# Fitting a nanobody to the strands and helices of an Fe-S oxidoreductase

On one face of an Fe-S oxidoreductase, a short turn joins two strands, with helices lying alongside. Arginines are scattered across this surface, next to a greasy patch of leucine and tryptophan. Our binder, a 125-residue nanobody, covers it with its three binding loops, CDR1, CDR2 and CDR3.

Target sequence: MKRMLFDSPVSRLGYLYANLVGLVWGSIWSTGRVQRRNGLWIFTGMPNWTFGRGGSCVGGCYLTGTNVSDDVLEHEAVHKRQWQRYGMLFPLFYLAAGTNPLKNRFEIEAGLEKGGYIRPARRGRQ

Starting nanobody: QVQLVESGGGSVQAGGSLRLSCAASGSTHFIAVMGWFRQAPGKEREGVAALDVDYGPTYYANSVKGRFTVSLDNAKNTVYLQMNSLKPEDTALYYCAASKDDDGYYLDENNYAYWGQGTQVTVSA

Predicted starting complex, target first:
Amino acid sequence: MKRMLFDSPVSRLGYLYANLVGLVWGSIWSTGRVQRRNGLWIFTGMPNWTFGRGGSCVGGCYLTGTNVSDDVLEHEAVHKRQWQRYGMLFPLFYLAAGTNPLKNRFEIEAGLEKGGYIRPARRGRQ
Amino acid sequence: QVQLVESGGGSVQAGGSLRLSCAASGSTHFIAVMGWFRQAPGKEREGVAALDVDYGPTYYANSVKGRFTVSLDNAKNTVYLQMNSLKPEDTALYYCAASKDDDGYYLDENNYAYWGQGTQVTVSA
Repeated sequence: MKRMLFDSPVSRLGYLYANLVGLVWGSIWSTGRVQRRNGLWIFTGMPNWTFGRGGSCVGGCYLTGTNVSDDVLEHEAVHKRQWQRYGMLFPLFYLAAGTNPLKNRFEIEAGLEKGGYIRPARRGRQ
Repeated sequence: QVQLVESGGGSVQAGGSLRLSCAASGSTHFIAVMGWFRQAPGKEREGVAALDVDYGPTYYANSVKGRFTVSLDNAKNTVYLQMNSLKPEDTALYYCAASKDDDGYYLDENNYAYWGQGTQVTVSA
């Protein structure tokens, strides 16, 4: 059962569908250049109402205003992997994991520091 | 880290066909572009074929257009190079490569950060 739904042809079809939705939505609203970085299709200059919390990852598309640091892109690339693994079940699992991003296992897996939810750890004292 | 392992190389007579495979493992979600390169004895390594792993276009060197086809199996994270109508000049060590970014230089080896060990293809007259 799990192999039929996760990291499977079914979940990859779900990822491709989500990715197409993101490409269309980004193409309609983006005012920036489309970029292909860290495995993501990146749409910048989006109106604030078209994405959440600094940016949204839909399939392999990252939709944002100006928030494109390397750390954020690494964080969002993990969300792409989650889309690939779970397909269209991912939004359901994300909601079931809770509304507090600091306790949501998908945000923890993507890296809370890189996602901007917590301050970067300082390097050790020298 | 991304690891790439090529397979499918071997010997074939001119006019024959071979199918190369490149399995990607590790942090493959970072990959945007995958490509095939080759290096014949005494020559510089050259780009053969490449594709964007989602919906992006495919690219081919002029010397292989119409004979080689690059494709991707998303479920297996595997890129293929179908080589038909092989010629002795196609004899080379074939490499799989991957990049996180798309700069528009799909057949330029400097665009690629991850490389396989290579698989030998030999085409006899």

Nothing here is measured: every structure and every effect on binding is a computed prediction. Residues are numbered sequentially along each chain, not by an antibody scheme. Each variant is built on, and compared with, the best nanobody so far, called the working design.

## CDR1, between the turn and a helix

The first variant changes His29 to Tyr, Phe30 to Thr and Ala32 to Ser. His29 rests against the target's Ala77 and Arg81, Phe30 against its Asn38, Glu74 and Ala77, and Ala32 against its Arg36. If these replacements were made, binding would probably be greatly improved, so this becomes the working design.

Tyr29 extends to target Val78, Thr30 keeps a backbone hydrogen bond to target Gly39, and Ser32 adds its own bond to that glycine's backbone. Broader helix contact and a firmer hold on the turn may both help, though their shares cannot be separated.

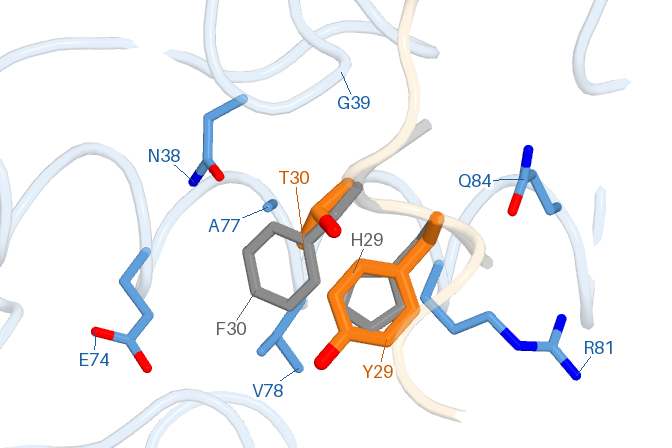
His29 to Tyr and Phe30 to Thr near target Asn38, Ala77 and Arg81, with old side chains gray, new ones orange and target residues blue. The close-ups each come from a single predicted structure, whose polar contacts are dashed; the description keeps to bonds found in a majority of the models.

Next comes Tyr29 to Pro, replacing the ring that lies on target Ala77, Val78 and Arg81. In this variant, predicted recognition of the target is far poorer. Contact with Val78 disappears, and CDR2 loses hydrogen bonds to target Trp41 and Asn19. Proline's rigid backbone may shift how the whole nanobody sits.

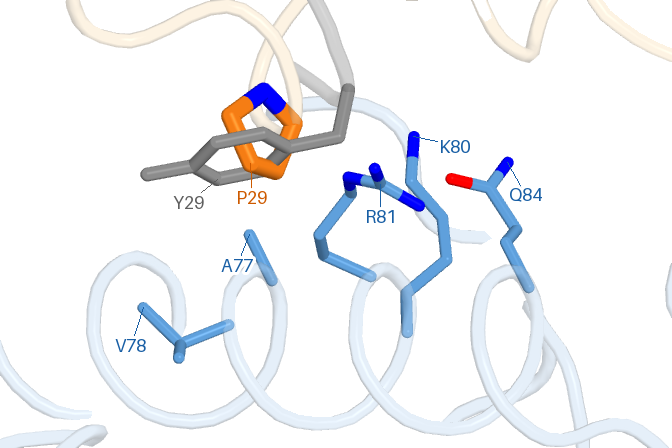
Tyr29 to Pro beside target Ala77, Val78 and Arg81.

Another variant combines Ile31 to Gly, Ser32 to Lys and Tyr55 to Lys. Ile31 only grazes the target, Ser32 bonds to the turn, and Tyr55 covers target Asn19, Leu23 and Trp41. Carrying these, the modelled complex appears far less stable, with no reliable binding position. Lysines may be unwelcome on a surface already rich in positive charge.

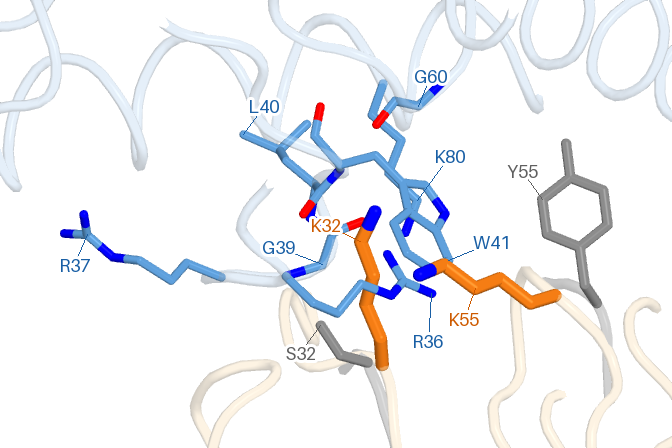
Tyr55 to Lys and Ser32 to Lys, overlaid on the earlier pose near target Arg36 and Trp41.

Tyr29 to Lys, Ile31 to Leu and Ser32 to Gln alter, respectively, the helix contact, a glancing contact and the bond to target Gly39. With them, the nanobody is predicted to bind much less tightly. Its placement is too uncertain to read contacts, but glutamine may crowd the turn while lysine repels target Arg81.

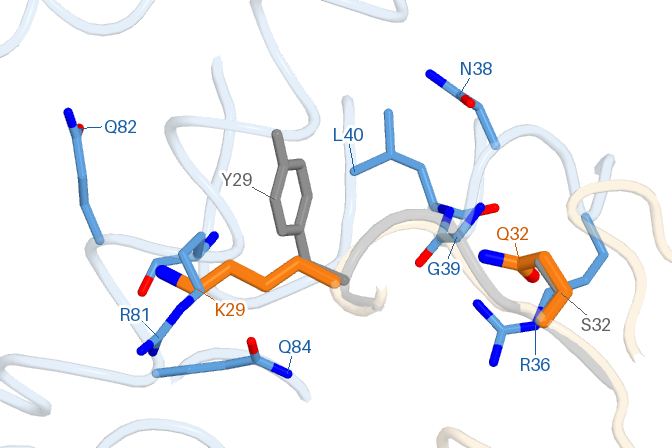
Tyr29 to Lys and Ser32 to Gln, overlaid on the earlier pose near target Gly39 and Arg81.

Ser32 to Thr adds just a methyl group to a residue touching target Arg36 and Gly39. If it were made, binding would probably be severely compromised. Thr32 keeps serine's contacts, yet the binder's Asp54 loses its links to target Arg36 and Trp41, and its Tyr55 stops hydrogen bonding to target Asn19. The site seems so tight that a little extra bulk displaces the neighboring loop.

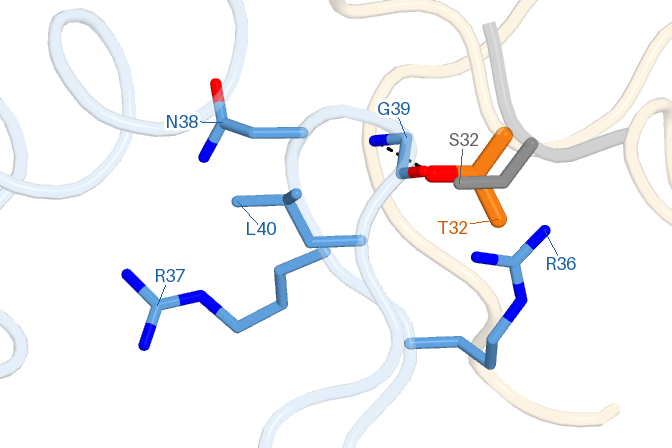
Ser32 to Thr beside target Arg36 and Gly39.

## The loops around the target's strands

Ser32 to Tyr, Asp54 to Tyr and Lys100 to Tyr put a ring in each loop. Ser32 and Lys100 bond to the turn's backbone, while Asp54 engages target Tyr15, Trp41 and Arg36. Predicted recognition is far poorer, and no dependable arrangement emerges. Crowding at binder position 32 and the loss of aspartate's charge are both plausible causes.

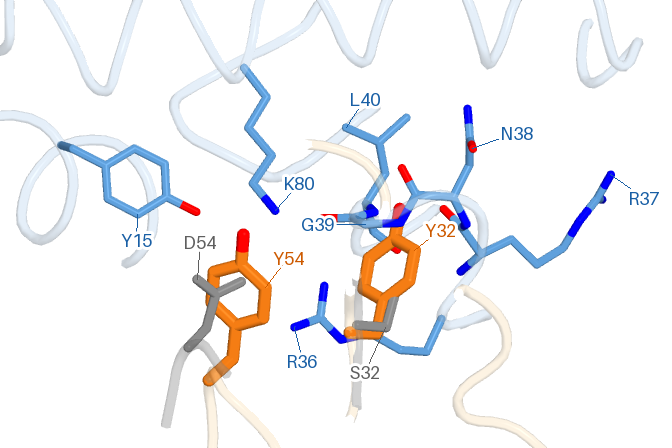
Asp54 to Tyr and Ser32 to Tyr, overlaid on the earlier pose near target Tyr15 and Arg36.

Tyr29 to His and Ser32 to Ala restore starting residues at the helix and turn. They come with Asp101 to Tyr, whose aspartate lies on target Arg37 and bonds to the backbone of target Asn38. The computed complex appears much less stable, and its geometry is unresolved. The reversions may surrender earlier gains, and tyrosine may fit poorly where a small acid sat.

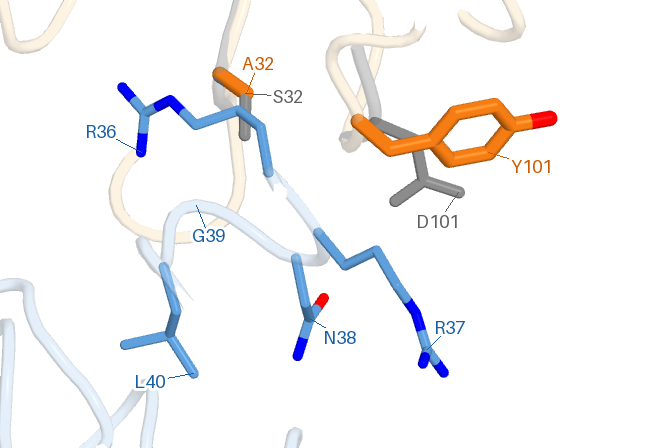
Asp101 to Tyr and Ser32 to Ala, overlaid on the earlier pose along target Arg36 through Leu40.

Next are Asp52 to Asn, Tyr55 to Phe and Lys100 to Arg. Asp52 forms a salt bridge with target Arg36, Tyr55 hydrogen bonds to target Asn19, and Lys100 holds the turn through its backbone. The nanobody is expected to bind about as tightly, and the working design stays unchanged.

Asn52 gives up the salt bridge and Phe55 the hydrogen bond, while Arg100 gains a bridge to target Glu74 and a bond to target Asn38. Gains and losses may roughly cancel.

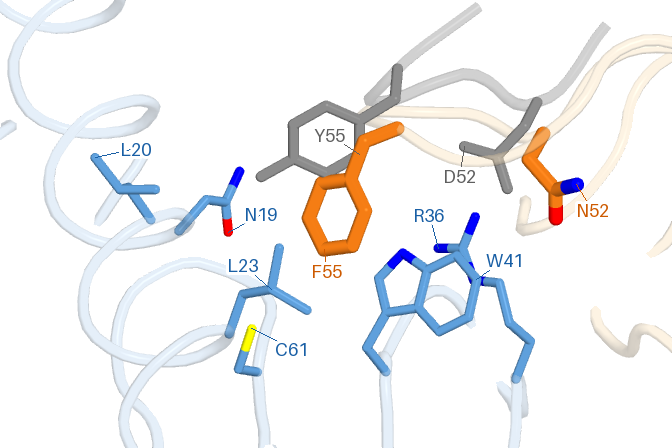
Tyr55 to Phe and Asp52 to Asn near target Leu23, Arg36 and Trp41.

Tyr55 to Phe alone removes the hydroxyl from the ring lying on target Asn19, Leu23 and Trp41. This replacement would probably improve binding, and it joins the working design.

Phe55 stays against Asn19 and Leu23, while the binder's Asp54 trades its bond to target Trp41 for a salt bridge with target Lys80. A purely hydrophobic ring likely suits this greasy patch better. The result also suggests that the previous variant's other two replacements together carry a cost.

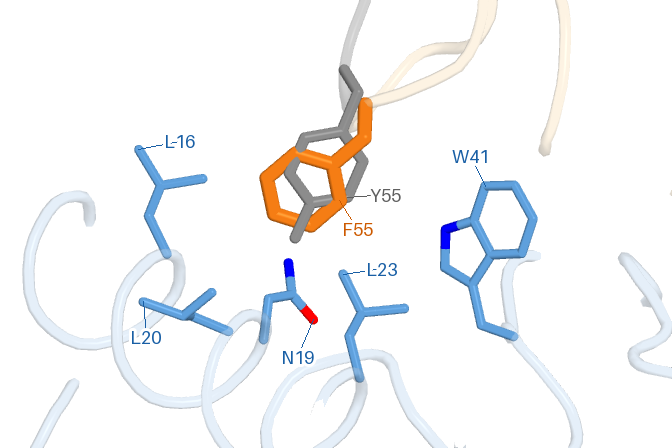
Tyr55 to Phe among target Asn19, Leu23 and Trp41.

Tyr29 to His, Ser32 to Ala and Asp101 to Tyr now return on the Phe55 background, again replacing contacts with the helix, the turn and target Arg37. Predicted recognition is far poorer, with no trustworthy pose. Phe55 apparently cannot compensate for this combination.

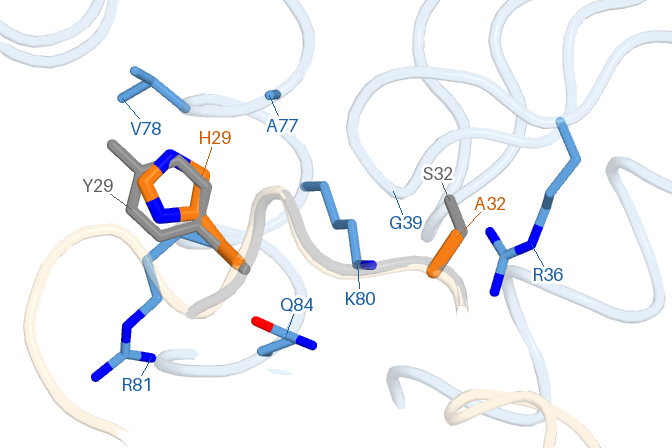
Tyr29 to His and Ser32 to Ala near target Gly39, Val78 and Arg81.

Thr30 to Met, Ser32 to Gln and Phe55 to Ile change two residues bonded to target Gly39 and the ring on target Leu23. Carrying them, the modelled complex appears far less stable. There are no reliable contacts to explain this, although Gln32 again fits the idea of an overfilled site.

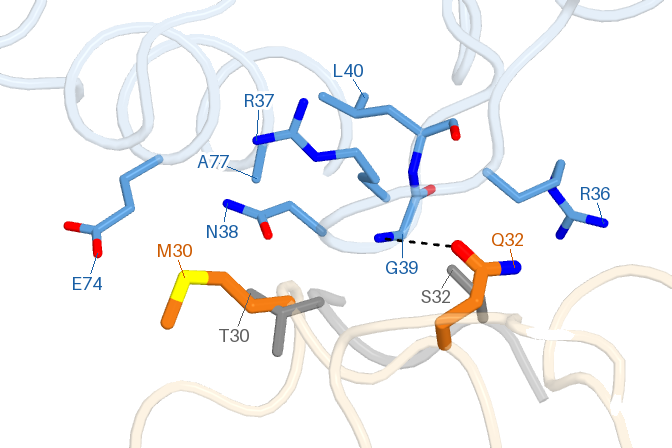
Ser32 to Gln and Thr30 to Met near target Arg36, Gly39 and Glu74.

## The acidic residues of CDR2 and CDR3

The next variant makes Ile31 to Val, Asp52 to Glu and Asp54 to Pro. Ile31 makes little contact, both aspartates pair with target Arg36, and Asp54 also reaches target Tyr15 and Lys80. The nanobody is predicted to bind much less tightly and cannot be placed with confidence. Proline removes a charge and may distort CDR2.

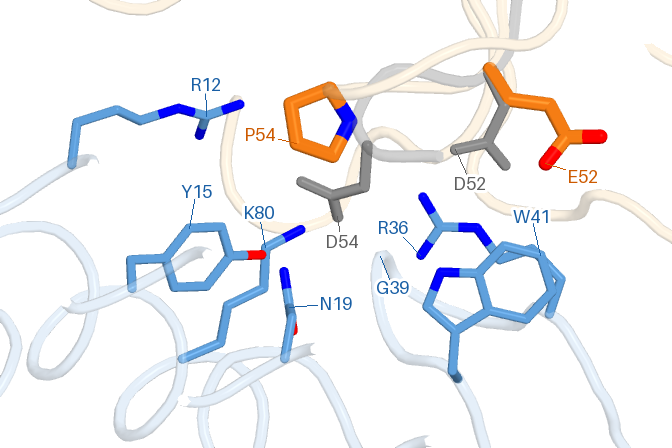
Asp54 to Pro and Asp52 to Glu, overlaid on the earlier pose near target Tyr15, Arg36 and Trp41.

Thr30 to Ser and Ser32 to Ala, both at contacts with target Gly39, accompany Asp52 to Glu, which sits against target Arg36 and Trp41. Together they would probably weaken binding. Ser30 keeps its backbone bond and Glu52 the salt bridge, but the Trp41 contact goes, and Ala32 has no hydroxyl to offer the turn. Either loss could matter.

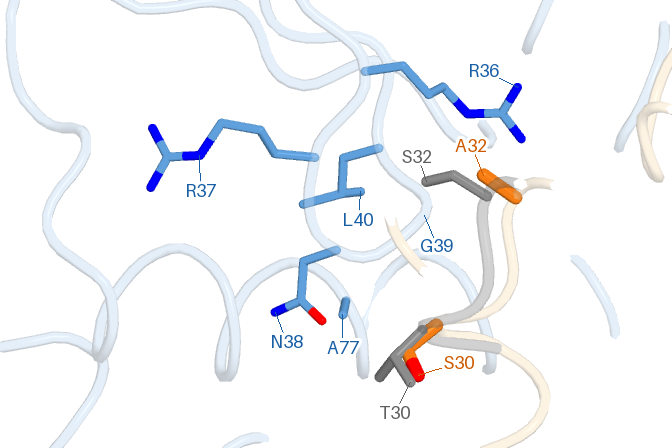
Ser32 to Ala and Thr30 to Ser beside target Arg36, Asn38 and Gly39.

Val53 to Thr, Asp102 to Pro and Tyr105 to Ser come next. Val53 brushes target Arg12 and Arg36, Asp102 pairs backbones with that Arg36, and Tyr105 has no lasting target contact. Predicted recognition is better, and all three enter the working design.

Thr53 hydrogen bonds to target Arg36, which loses its bridge to the binder's Asp54. Pro102 leans on the same arginine without the backbone bond, and Ser105 still makes no steady contact. The new hydroxyl or a stiffer CDR3 could be responsible, but neither is tested alone.

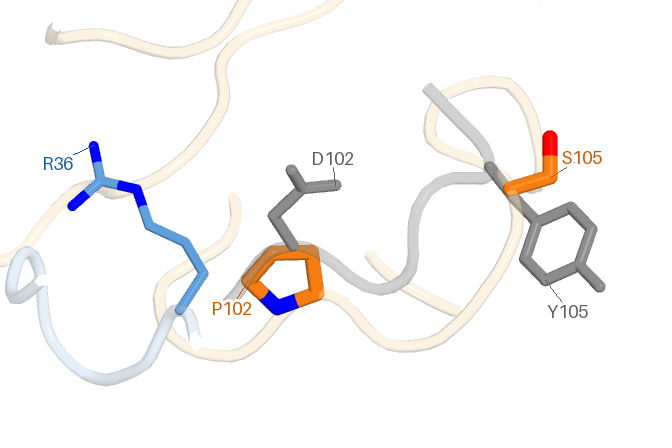
Asp102 to Pro and Tyr105 to Ser, with target Arg36.

Asp54 to Ala, Phe55 to Leu and Asp101 to Glu follow. Asp54 now bonds to target Tyr15 and Asn19, Phe55 spans the greasy patch to target Cys61, and Asp101 touches target Arg37 and Asn38. The computed complex appears less stable than the working design's.

Ala54 bonds only through its backbone, Leu55 falls short of Cys61, and Glu101 exchanges the Asn38 bond for a salt bridge with Arg37. That new pairing seemingly cannot offset a looser fit.

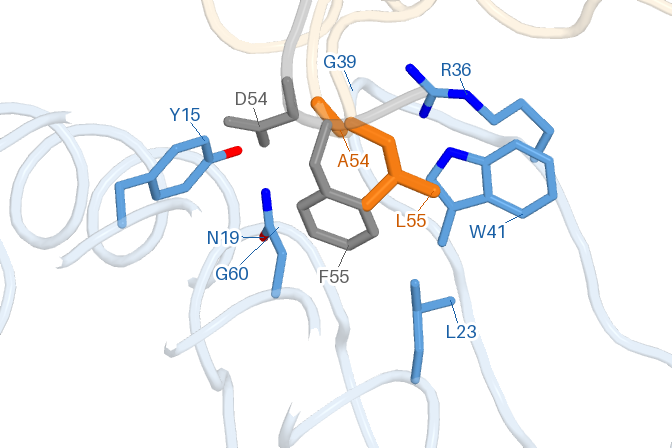
Asp54 to Ala and Phe55 to Leu near target Tyr15, Asn19 and Leu23, with the old binder overlaid on the new pose.

## What this surface asks of a binder

The best design overall carries Tyr29, Thr30, Ser32, Thr53, Phe55, Pro102 and Ser105, and is predicted to bind far better than the starting nanobody.

Final sequence: QVQLVESGGGSVQAGGSLRLSCAASGSTYTISVMGWFRQAPGKEREGVAALDTDFGPTYYANSVKGRFTVSLDNAKNTVYLQMNSLKPEDTALYYCAASKDPDGSYLDENNYAYWGQGTQVTVSA

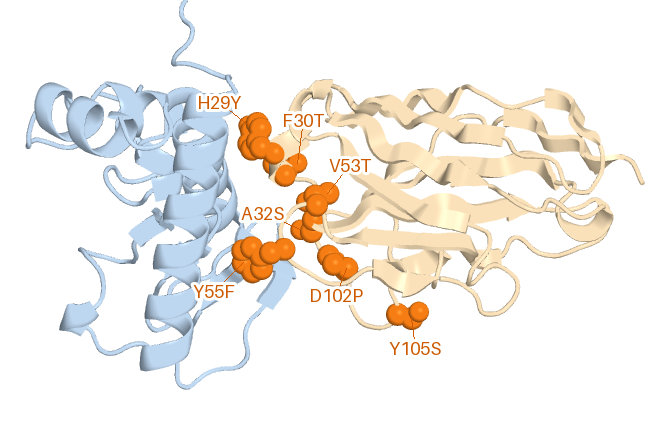
The final complex, with the target pale blue, the binder pale orange and side chains that differ from the start as orange spheres.

In CDR1, the predictions favor tyrosine at 29 against target Ala77 and Arg81, with small hydroxyl residues at 30 and 32 along the turn. In CDR2, they favor a hydrophobic ring at 55 over target Leu23 and Trp41, the only gain shown by a single replacement. With less direct support, they favor the binder's Asp52 and Thr53 around target Arg36, its Asp54 facing target Tyr15 and Asn19, and its Asp101 and Pro102 along the strand.

They argue against proline at binder position 29 and anything larger than serine at 32, even threonine. Overall, the modelled surface prefers short polar side chains around its strands and turn, with aromatic rings against the helices on either side.